Questions and answers at a nanobody's interface with a bacterial prolyl isomerase

The target is a peptidyl-prolyl cis-trans isomerase from Chloroflexota, possibly one domain of it: MAIDPSKTYIATIKTEKGDVKVELLPKEAPETVNNFVFLARDGFYNGVIFYRVVADKDGQIHLAQAGDPTGTGSGGPGYTLPVEQTTESFSAGVLAMAKPNEAGTPNNGSQFFITLKDEPTFDGKYTVFGKVVSGLDVLNGFAPRDPQLEKDPEPGTPIQSITVEEG
The binder is a nanobody, and the starting design reads: EVQLVESGGGTVQPGGSLRLSCEVSGTISFSYAMGWDRQAPGKQRELVATISTDGGTDYADSVKGRFAISRDKDKNTVYLEMNNLKPEDTAVYYCDVLIRHPPGTNPETSWGQGTQVTVSS

The predicted pose of the binder on its target:
């Protein structure tokens, strides 16, 4: 494990539309945070898009999802992660790992999502590993998009880089 | 939960036309794609037509140029216009909905109960 769970970790997700800063939760989800920091520092997320931006019927964005280098929803880093049970409630500004729909499946090894709305139906179902400290308004400016439901989706917003600072 | 109710099936002569409808109801808070499958007796279910959330359409080769899928977003209804019907089009036609669970990495499909289409001379 390359991280020290007793330290503070701030990830900055840089996009052309602005920065999203997230305080990671290494005590709550140590293996998940360790993996995310490794991939971020390796440059794995550079150029990876927010391939899925989910809006309700009123046009309100509920979450933004990224971390698939293929941009299709089917990709990942070539491995999965065990789900770490976390007790964080899904309020607006939660960073968590994405996974397949089927119950009991492990996390995708790189796909993550950030909530823009309270999503209490997600409680206990996903590994929460961060909380947004600034930049939710940046995500709220993304266009809704789902390449698995659209024939010709608009281009997704790329992650320019993810930097991680230790305190 | 999503509920799908197909209608518009029936018996027609070869060369005839039918319009199938599928009304989608239930808890649908997010975007979804729709389509039609069919299953003839003793055969596997096959995809007939799909309509994406952005309005893009795709068809099985066996129905291309004869069938048209369309969607009324205001009524949560999808239609299948079936023209120049042939005996080999005889099947149960199922409406389907492609849903993505937030924050799933893969979609799920739900199907209706089906409507019978019979093309006989």
């Amino acid at each position: 494990m390359a991280i020290d769970p007793s330290k503070t970790y701030i990830a900055t997700i840089k996009t052309e539309k602005g920065d999203v800063k997230v305080e990671l939760l290494p005590k709550e989800a140590p293996e998940t945070v360790n993996n995310f920091v490794f991939l971020a520092r390796d440059g794995f997320y550079n150029g990876v898009i927010f391939y899925r931006v989910v809006a309700d019927k009123d046009g309100q964005i509920h979450l933004a999802q990224a971390g698939d280098p293929t941009g299709t929803g089917s990709g990942g880093p070539g491995y999965t992660l065990p789900v770490e049970q976390t007790t964080e409630s899904f309020s607006a500004g939660v960073l968590a790992m994405a996974k397949p729909n089927e119950a009991g499946t492990p996390n995708n090894g790189s796909q993550f999502f950030i909530t823009l709305k309270d999503e209490p139906t997600f409680d206990g179902k996903y590994t929460v590993f961060g909380k947004v400290v600034s930049g939710l308004d940046v995500l709220n400016g993304f266009a809704p998009r789902d390449p698995q439901l659209e024939k010709d989706p608009e281009p997704g917003t790329p992650i320019q880089s993810i930097t991680v600072e230790e305190g | 939960e999503v509920q799908l109710v197909e209608s518009g099936g029936g018996t027609v002569q070869p060369g005839g036309s039918l319009r199938l409808s599928c009304e989608v109801s239930g808890t649908i808070s997010f975007s979804y794609a729709m389509g039609w499958d069919r299953q003839a007796p003793g055969k596997q279910r096959e995809l007939v037509a799909t309509i994406s959330t952005d309005g893009g359409t795709d068809y099985a080769d066996s129905v291309k140029g004869r069938f048209a899928i369309s969607r009324d977003k205001d009524k949560n209804t999808v239609y299948l216009e079936m023209n120049n019907l042939k005996p080999e089009d005889t099947a149960v036609y199922y409406c389907d909905v492609l849903i993505r669970h937030p924050p799933g990495t893969n979609p799920e499909t739900s199907w209706g109960q089906g409507t019978q289409v019979t093309v006989s001379s």

Peptidyl-prolyl isomerases speed the cis-trans flip of the peptide bond before proline. Both the structures and the binding outcomes below are computed estimates; no experiment has tested them. Numbering is sequential along each chain.

In the starting model, the binder's CDR2 lies along target residues L149 to D152. Its CDR3 covers more ground: R100 sits among the target's R52, D146 and Q148, P102 and P103 reach the greasy patch of L63, F113, F122 and Y126, and T105 and N106 meet K99 to E102. Each mutant below is compared with the current lead, which at first is the starting design.

1. Q: Does the D54H mutant, altered in CDR2, outperform the current lead at binding? A: No, it is predicted to underperform. In the lead, D54's side chain hydrogen-bonds to the backbone of the target's K151 and D152 and rests against E150 and K151, despite the acidic neighbors E150 and D152. The model gives H54 no dependable position. Perhaps the bulkier ring cannot replace the compact acid's hydrogen bonds. D54 stays.

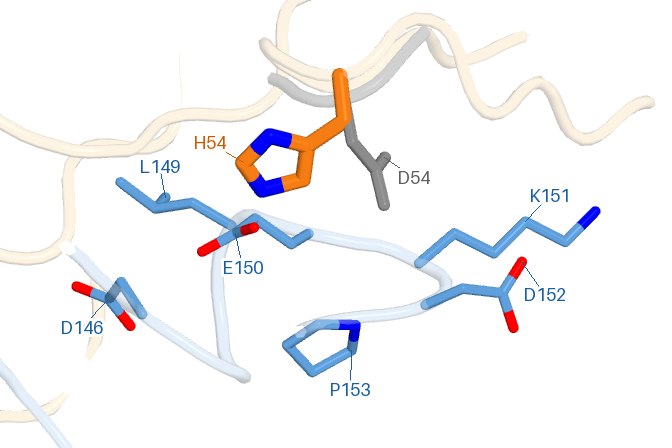
D54H laid onto the earlier design's pose, with the old side chain gray, the new one orange and target residues D146, L149, E150, K151, D152 and P153 blue. Here and below, any dashes link polar atoms that lie close in one sampled model; the description keeps to bonds found in a majority of the models.

2. Q: I only have budget for mutants that improve binding. Does G104R, in CDR3, qualify? A: It qualifies; predicted binding goes up. G104 has no side chain and offers only a backbone hydrogen bond to the target's Q65. R104 makes its backbone bond to R52 instead, while its side chain lies against N101 and E102 and forms a salt bridge with E102. Positive meeting negative is a likely reason for the gain. G104R is carried forward in the new lead.

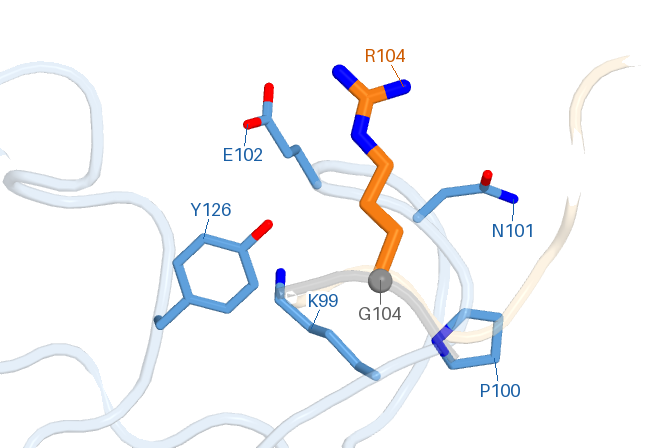
G104R beside target residues K99, P100, N101, E102 and Y126.

3. Q: Is binding gained or reduced with A33Y/T53M, one mutation in CDR1 and one in CDR2? A: Neither; it is predicted to be about unchanged. A33 only grazes the target's L149, whereas Y33 rests fully against it. M53 keeps T53's paired backbone hydrogen bonds with L149 but loses the side chain's own bond to that backbone. The added contact may offset the lost bond, though the pair cannot be separated. The lead keeps A33 and T53.

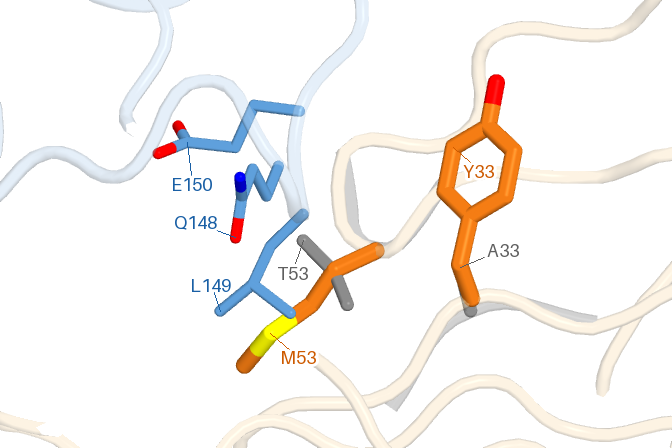
A33Y and T53M beside target residues Q148, L149 and E150.

4. Q: With R100N/P102L/P103G, all in CDR3, is binding to the target tightened or loosened? A: Loosened, and by a wide margin, in the model's estimate. In the lead, R100 hydrogen-bonds to the target's Q148, P102 covers R52, V54 and L63, and P103 nestles among L63, F113, F122 and Y126. None of the three replacements settles into a trustworthy position. Glycine has no side chain to fill a greasy patch, which may contribute, but the test cannot say which mutation does the harm. The lead is unchanged.

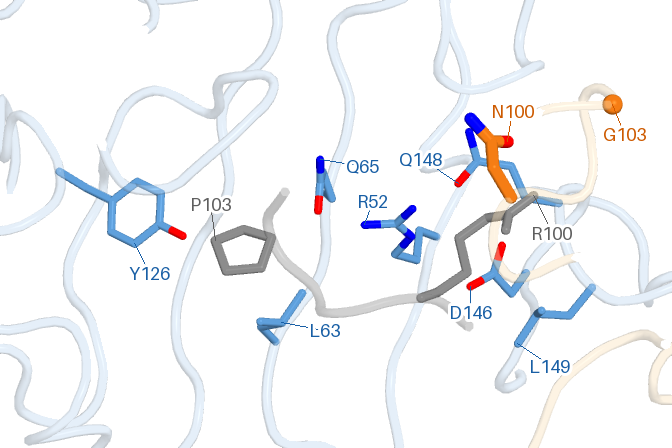
R100N and P103G laid onto the earlier design's pose, near target residues R52, L63, Q65, Y126, D146, Q148 and L149.

5. Q: Does the D58N mutant, altered in CDR2, outperform the current lead? A: No, the two are predicted to perform about alike. D58 forms a salt bridge with the target's K151; the neutral N58 scarcely meets that lysine. Elsewhere in the mutant, the binder's R100 gains a salt bridge with D146, which may make up for the loss. D58 remains in the lead.

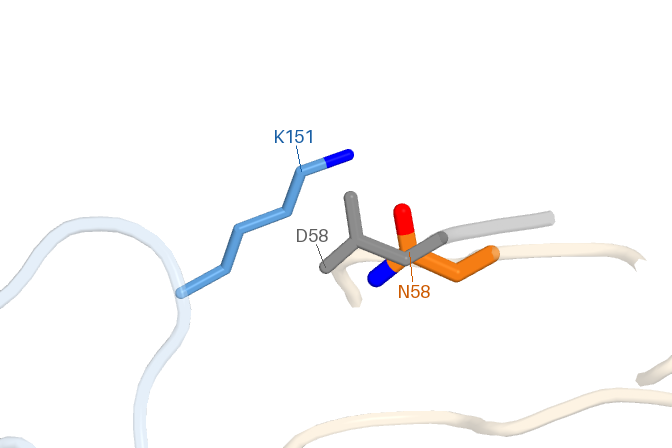
D58N beside target residue K151.

6. Q: My budget covers only improvements. Does F30V/S31I/H101Y, with two mutations in CDR1 and one in CDR3, qualify? A: It doesn't; predicted binding goes down. F30 has no lasting contact in the lead, and V30 gains one with the target's L149. I31 touches L149 as lightly as S31 did, and Y101 brushes Y126. Meanwhile the unmutated T53 loses its hydrogen bonds with L149, a plausible cost that the small gains don't cover. No single mutation can be blamed, and none is kept.

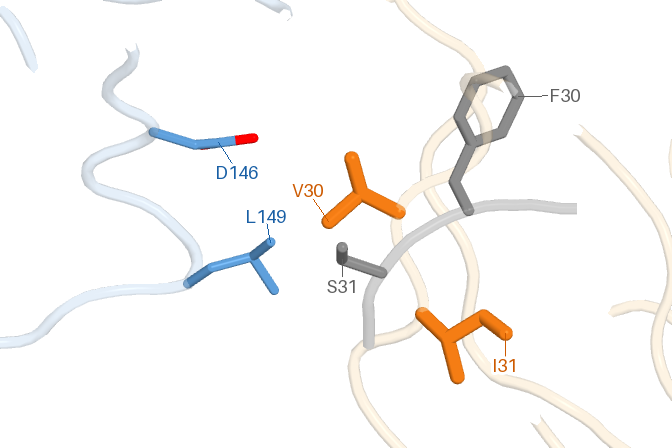
F30V and S31I beside target residues D146 and L149.

7. Q: Is binding gained or reduced with Y32R/T53I, in CDR1 and CDR2? A: Neither, by prediction; it stays about level. R32 skims the target's L149 just as Y32 does. I53 gives up the threonine side chain's hydrogen bond but keeps the paired backbone bonds with L149, and it also covers E150. Isoleucine's extra greasy surface may compensate for the lost polar contact. The lead keeps Y32 and T53.

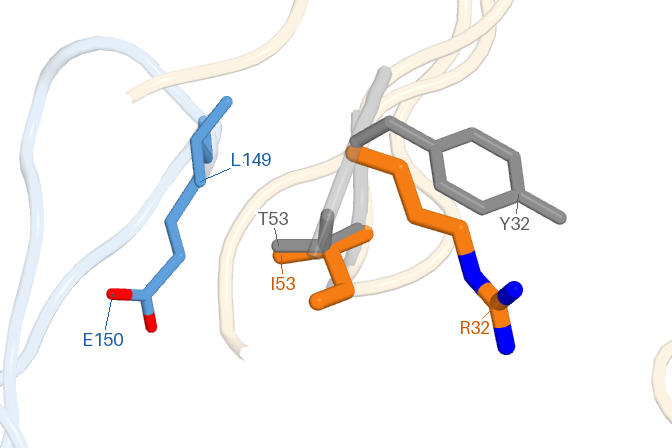
Y32R and T53I beside target residues L149 and E150.

8. Q: With T53P, in CDR2, is binding to the target tightened or loosened? A: Loosened, by the model's reckoning. T53 pairs backbone to backbone with the target's L149 and adds a side-chain hydrogen bond; P53 has no reliable placement. Proline's ring takes away a backbone hydrogen-bonding site, a likely reason this change costs binding when M53 and I53, which keep the backbone pairing, did not in their combinations. T53 stays.

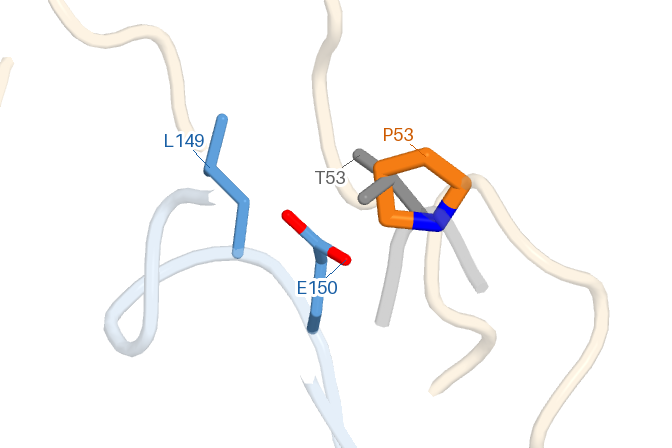
T53P beside target residues L149 and E150.

9. Q: Does the Y32T/T105W mutant, altered in CDR1 and CDR3, outperform the current lead? A: No, it is predicted to underperform badly. Y32 makes only slight contact with the target's L149, while T105 pairs its backbone with K99 and lies against it. Neither new residue is placed with confidence. Tryptophan may simply be too large for threonine's spot, though T32 could share the blame. Both mutations are dropped.

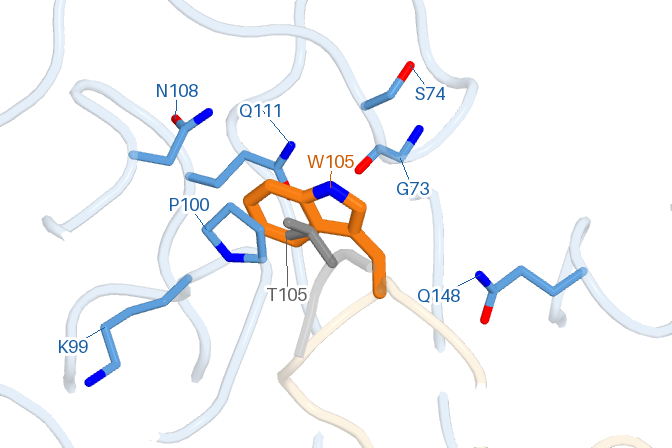
T105W beside target residues G73, S74, K99, P100, N108, Q111 and Q148.

10. Q: I can pay only for mutants that bind better. Does I28D/R100F/N106E, one mutation in CDR1 and two in CDR3, qualify? A: It qualifies; predicted binding goes up. The contacts don't readily show why. Position 28 has no lasting contact before or after, and E106 keeps N106's backbone pairing with the target's P100. F100 even loses R100's hydrogen bond to Q148 and its contact with L149. It does remove a positive charge from beside R52, which may help. The three mutations go forward together, their separate effects unknown.

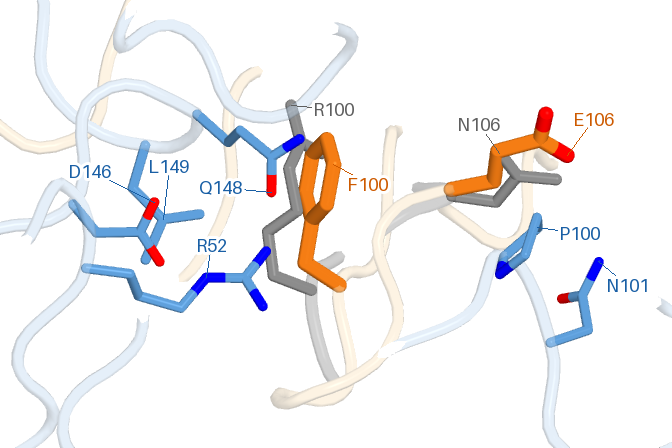
R100F and N106E beside target residues R52, P100, N101, D146, Q148 and L149.

11. Q: Is binding gained or reduced with Y32G, in CDR1? A: Reduced, according to the prediction. Y32 and G32 both touch the target's L149 only faintly, so the direct contacts explain little. Nearby, S52 loses its contact with E150, while P103 gains one with L63. Losing a large aromatic side chain may unsettle the loop, but that is a guess. The lead keeps Y32.

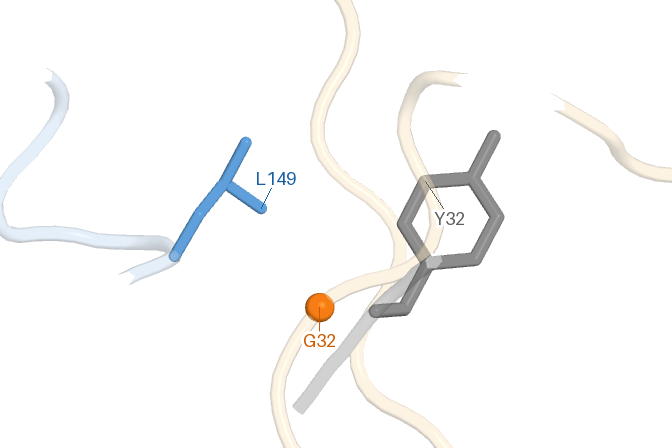
Y32G beside target residue L149.

12. Q: With P103G/H101Y, both in CDR3, is binding to the target tightened or loosened? A: Loosened severely, in the model's view. H101 has no lasting contact in the lead, but P103 rests on the target's F113, F122 and Y126 and its backbone hydrogen-bonds to Q65. Neither replacement has a dependable position. As before, glycine offers no side chain to those aromatic residues, a probable cost, though Y101 isn't ruled out. The lead stands.

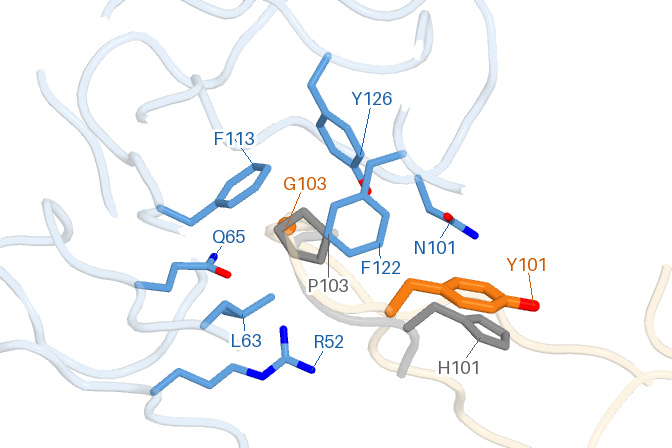
H101Y and P103G near target residues R52, L63, Q65, N101, F113, F122 and Y126.

13. Q: Does the Y32G/F100N mutant, altered in CDR1 and CDR3, outperform the current lead? A: Yes, it is predicted to outperform it by a large margin. F100 touches only the target's Q148. N100 hydrogen-bonds to R52, D146 and Q148 and also lies against L149. G32 has no lasting contact, while the neighboring A33 now meets L149. Y32G alone is predicted to hurt this same lead, so the gain depends on F100N, perhaps because a small, neutral, polar side chain suits these polar and charged neighbors. Both mutations are carried forward.

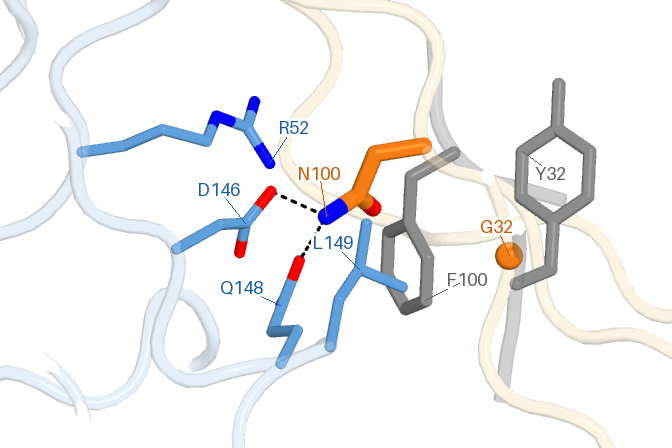
Y32G and F100N beside target residues R52, D146, Q148 and L149.

14. Q: Only improvements fit my budget. Does A33P/N100S/P107S, one mutation in CDR1 and two in CDR3, qualify? A: It doesn't; predicted binding goes down. P33 still rests on the target's L149, and S107 touches Q148 as lightly as P107 did. The clear change is at position 100, where S100 loses all of N100's hydrogen bonds and keeps only L149. Serine's shorter side chain may not reach, although the mutations weren't tested apart. The lead is unchanged.

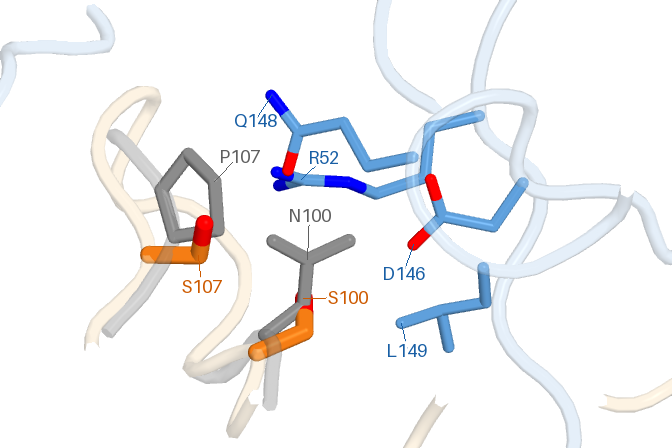
N100S and P107S beside target residues R52, D146, Q148 and L149.

15. Q: Is binding gained or reduced with S52G/N100R, in CDR2 and CDR3? A: Reduced, the model predicts. R100 forms a salt bridge with the target's D146 but gives up the bonds to R52 and Q148, and its positive charge sits near that of R52. G52 barely meets L149 and K151, where S52 rests on E150 and K151. The clash of like charges may contribute, as may the missing serine side chain. Neither mutation is kept.

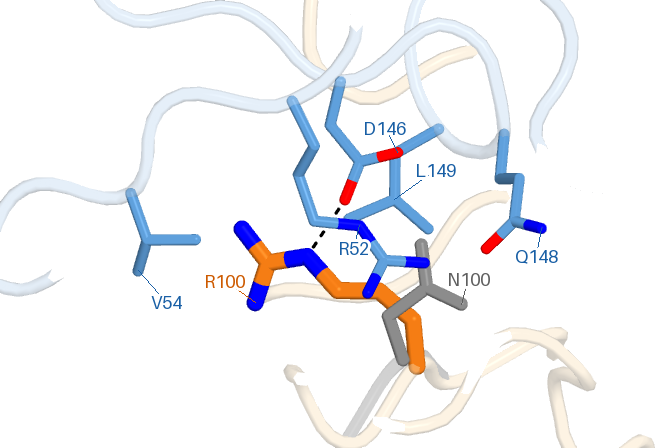
N100R beside target residues R52, V54, D146, Q148 and L149.

16. Q: With L98K/R104I/E106N, all in CDR3, is binding to the target tightened or loosened? A: Seemingly neither; the prediction is about level. K98 gains a hydrogen bond to the backbone of the target's Q148. I104 loses the salt bridge with E102 but spreads over K99, N101, E102 and Y126. N106 keeps the backbone pairing with P100 and loses E106's bond to N101. Gains and losses may cancel, with greasy contact standing in for charge at position 104. The lead keeps L98, R104 and E106.

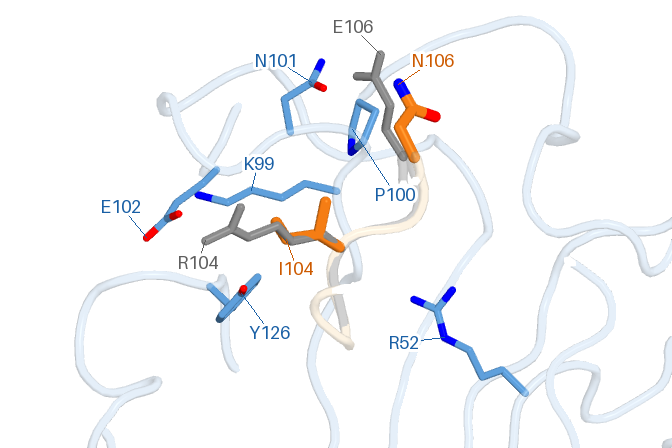
R104I and E106N beside target residues R52, K99, P100, N101, E102 and Y126.

The overall best design is therefore the mutant from trial 13, which carries I28D, Y32G, R100N, G104R and N106E relative to the start and is predicted to bind far better: EVQLVESGGGTVQPGGSLRLSCEVSGTDSFSGAMGWDRQAPGKQRELVATISTDGGTDYADSVKGRFAISRDKDKNTVYLEMNNLKPEDTAVYYCDVLINHPPRTEPETSWGQGTQVTVSS

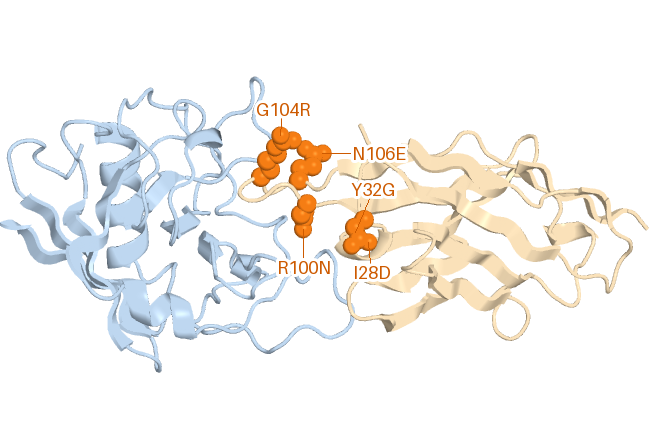
The whole final complex, with the target pale blue, the binder pale orange and the side chains that differ from the start shown as orange spheres.

What does this target want from a binder? The predictions favor a CDR2 that follows L149 to D152. Position 54 favors a compact acid that hydrogen-bonds to the target's backbone; histidine does worse. Position 53 tolerates threonine and, in combinations, methionine or isoleucine, but not proline, so its backbone pairing seems to matter more than its side chain. The salt bridge from position 58 looks dispensable.

In CDR3, position 100 favors asparagine, small and polar, among R52, D146 and Q148. That preference depends on its surroundings: asparagine also appears in a failed combination with changes at both prolines. Keep P103 against the aromatic patch, since both mutants with glycine there fare far worse, albeit in company. Treat P102 with similar care, on thinner evidence. Position 104 favors a side chain over none: arginine can pair with E102, and isoleucine holds level in a combination. At 105, a small residue that keeps its backbone pairing with K99 looks safer than tryptophan. At 106, the backbone pairing with P100 persists with either asparagine or glutamate.

Position 32 calls for caution: glycine is predicted to hurt alone, yet it belongs to the best design alongside N100. A mutation's value can depend on its partners.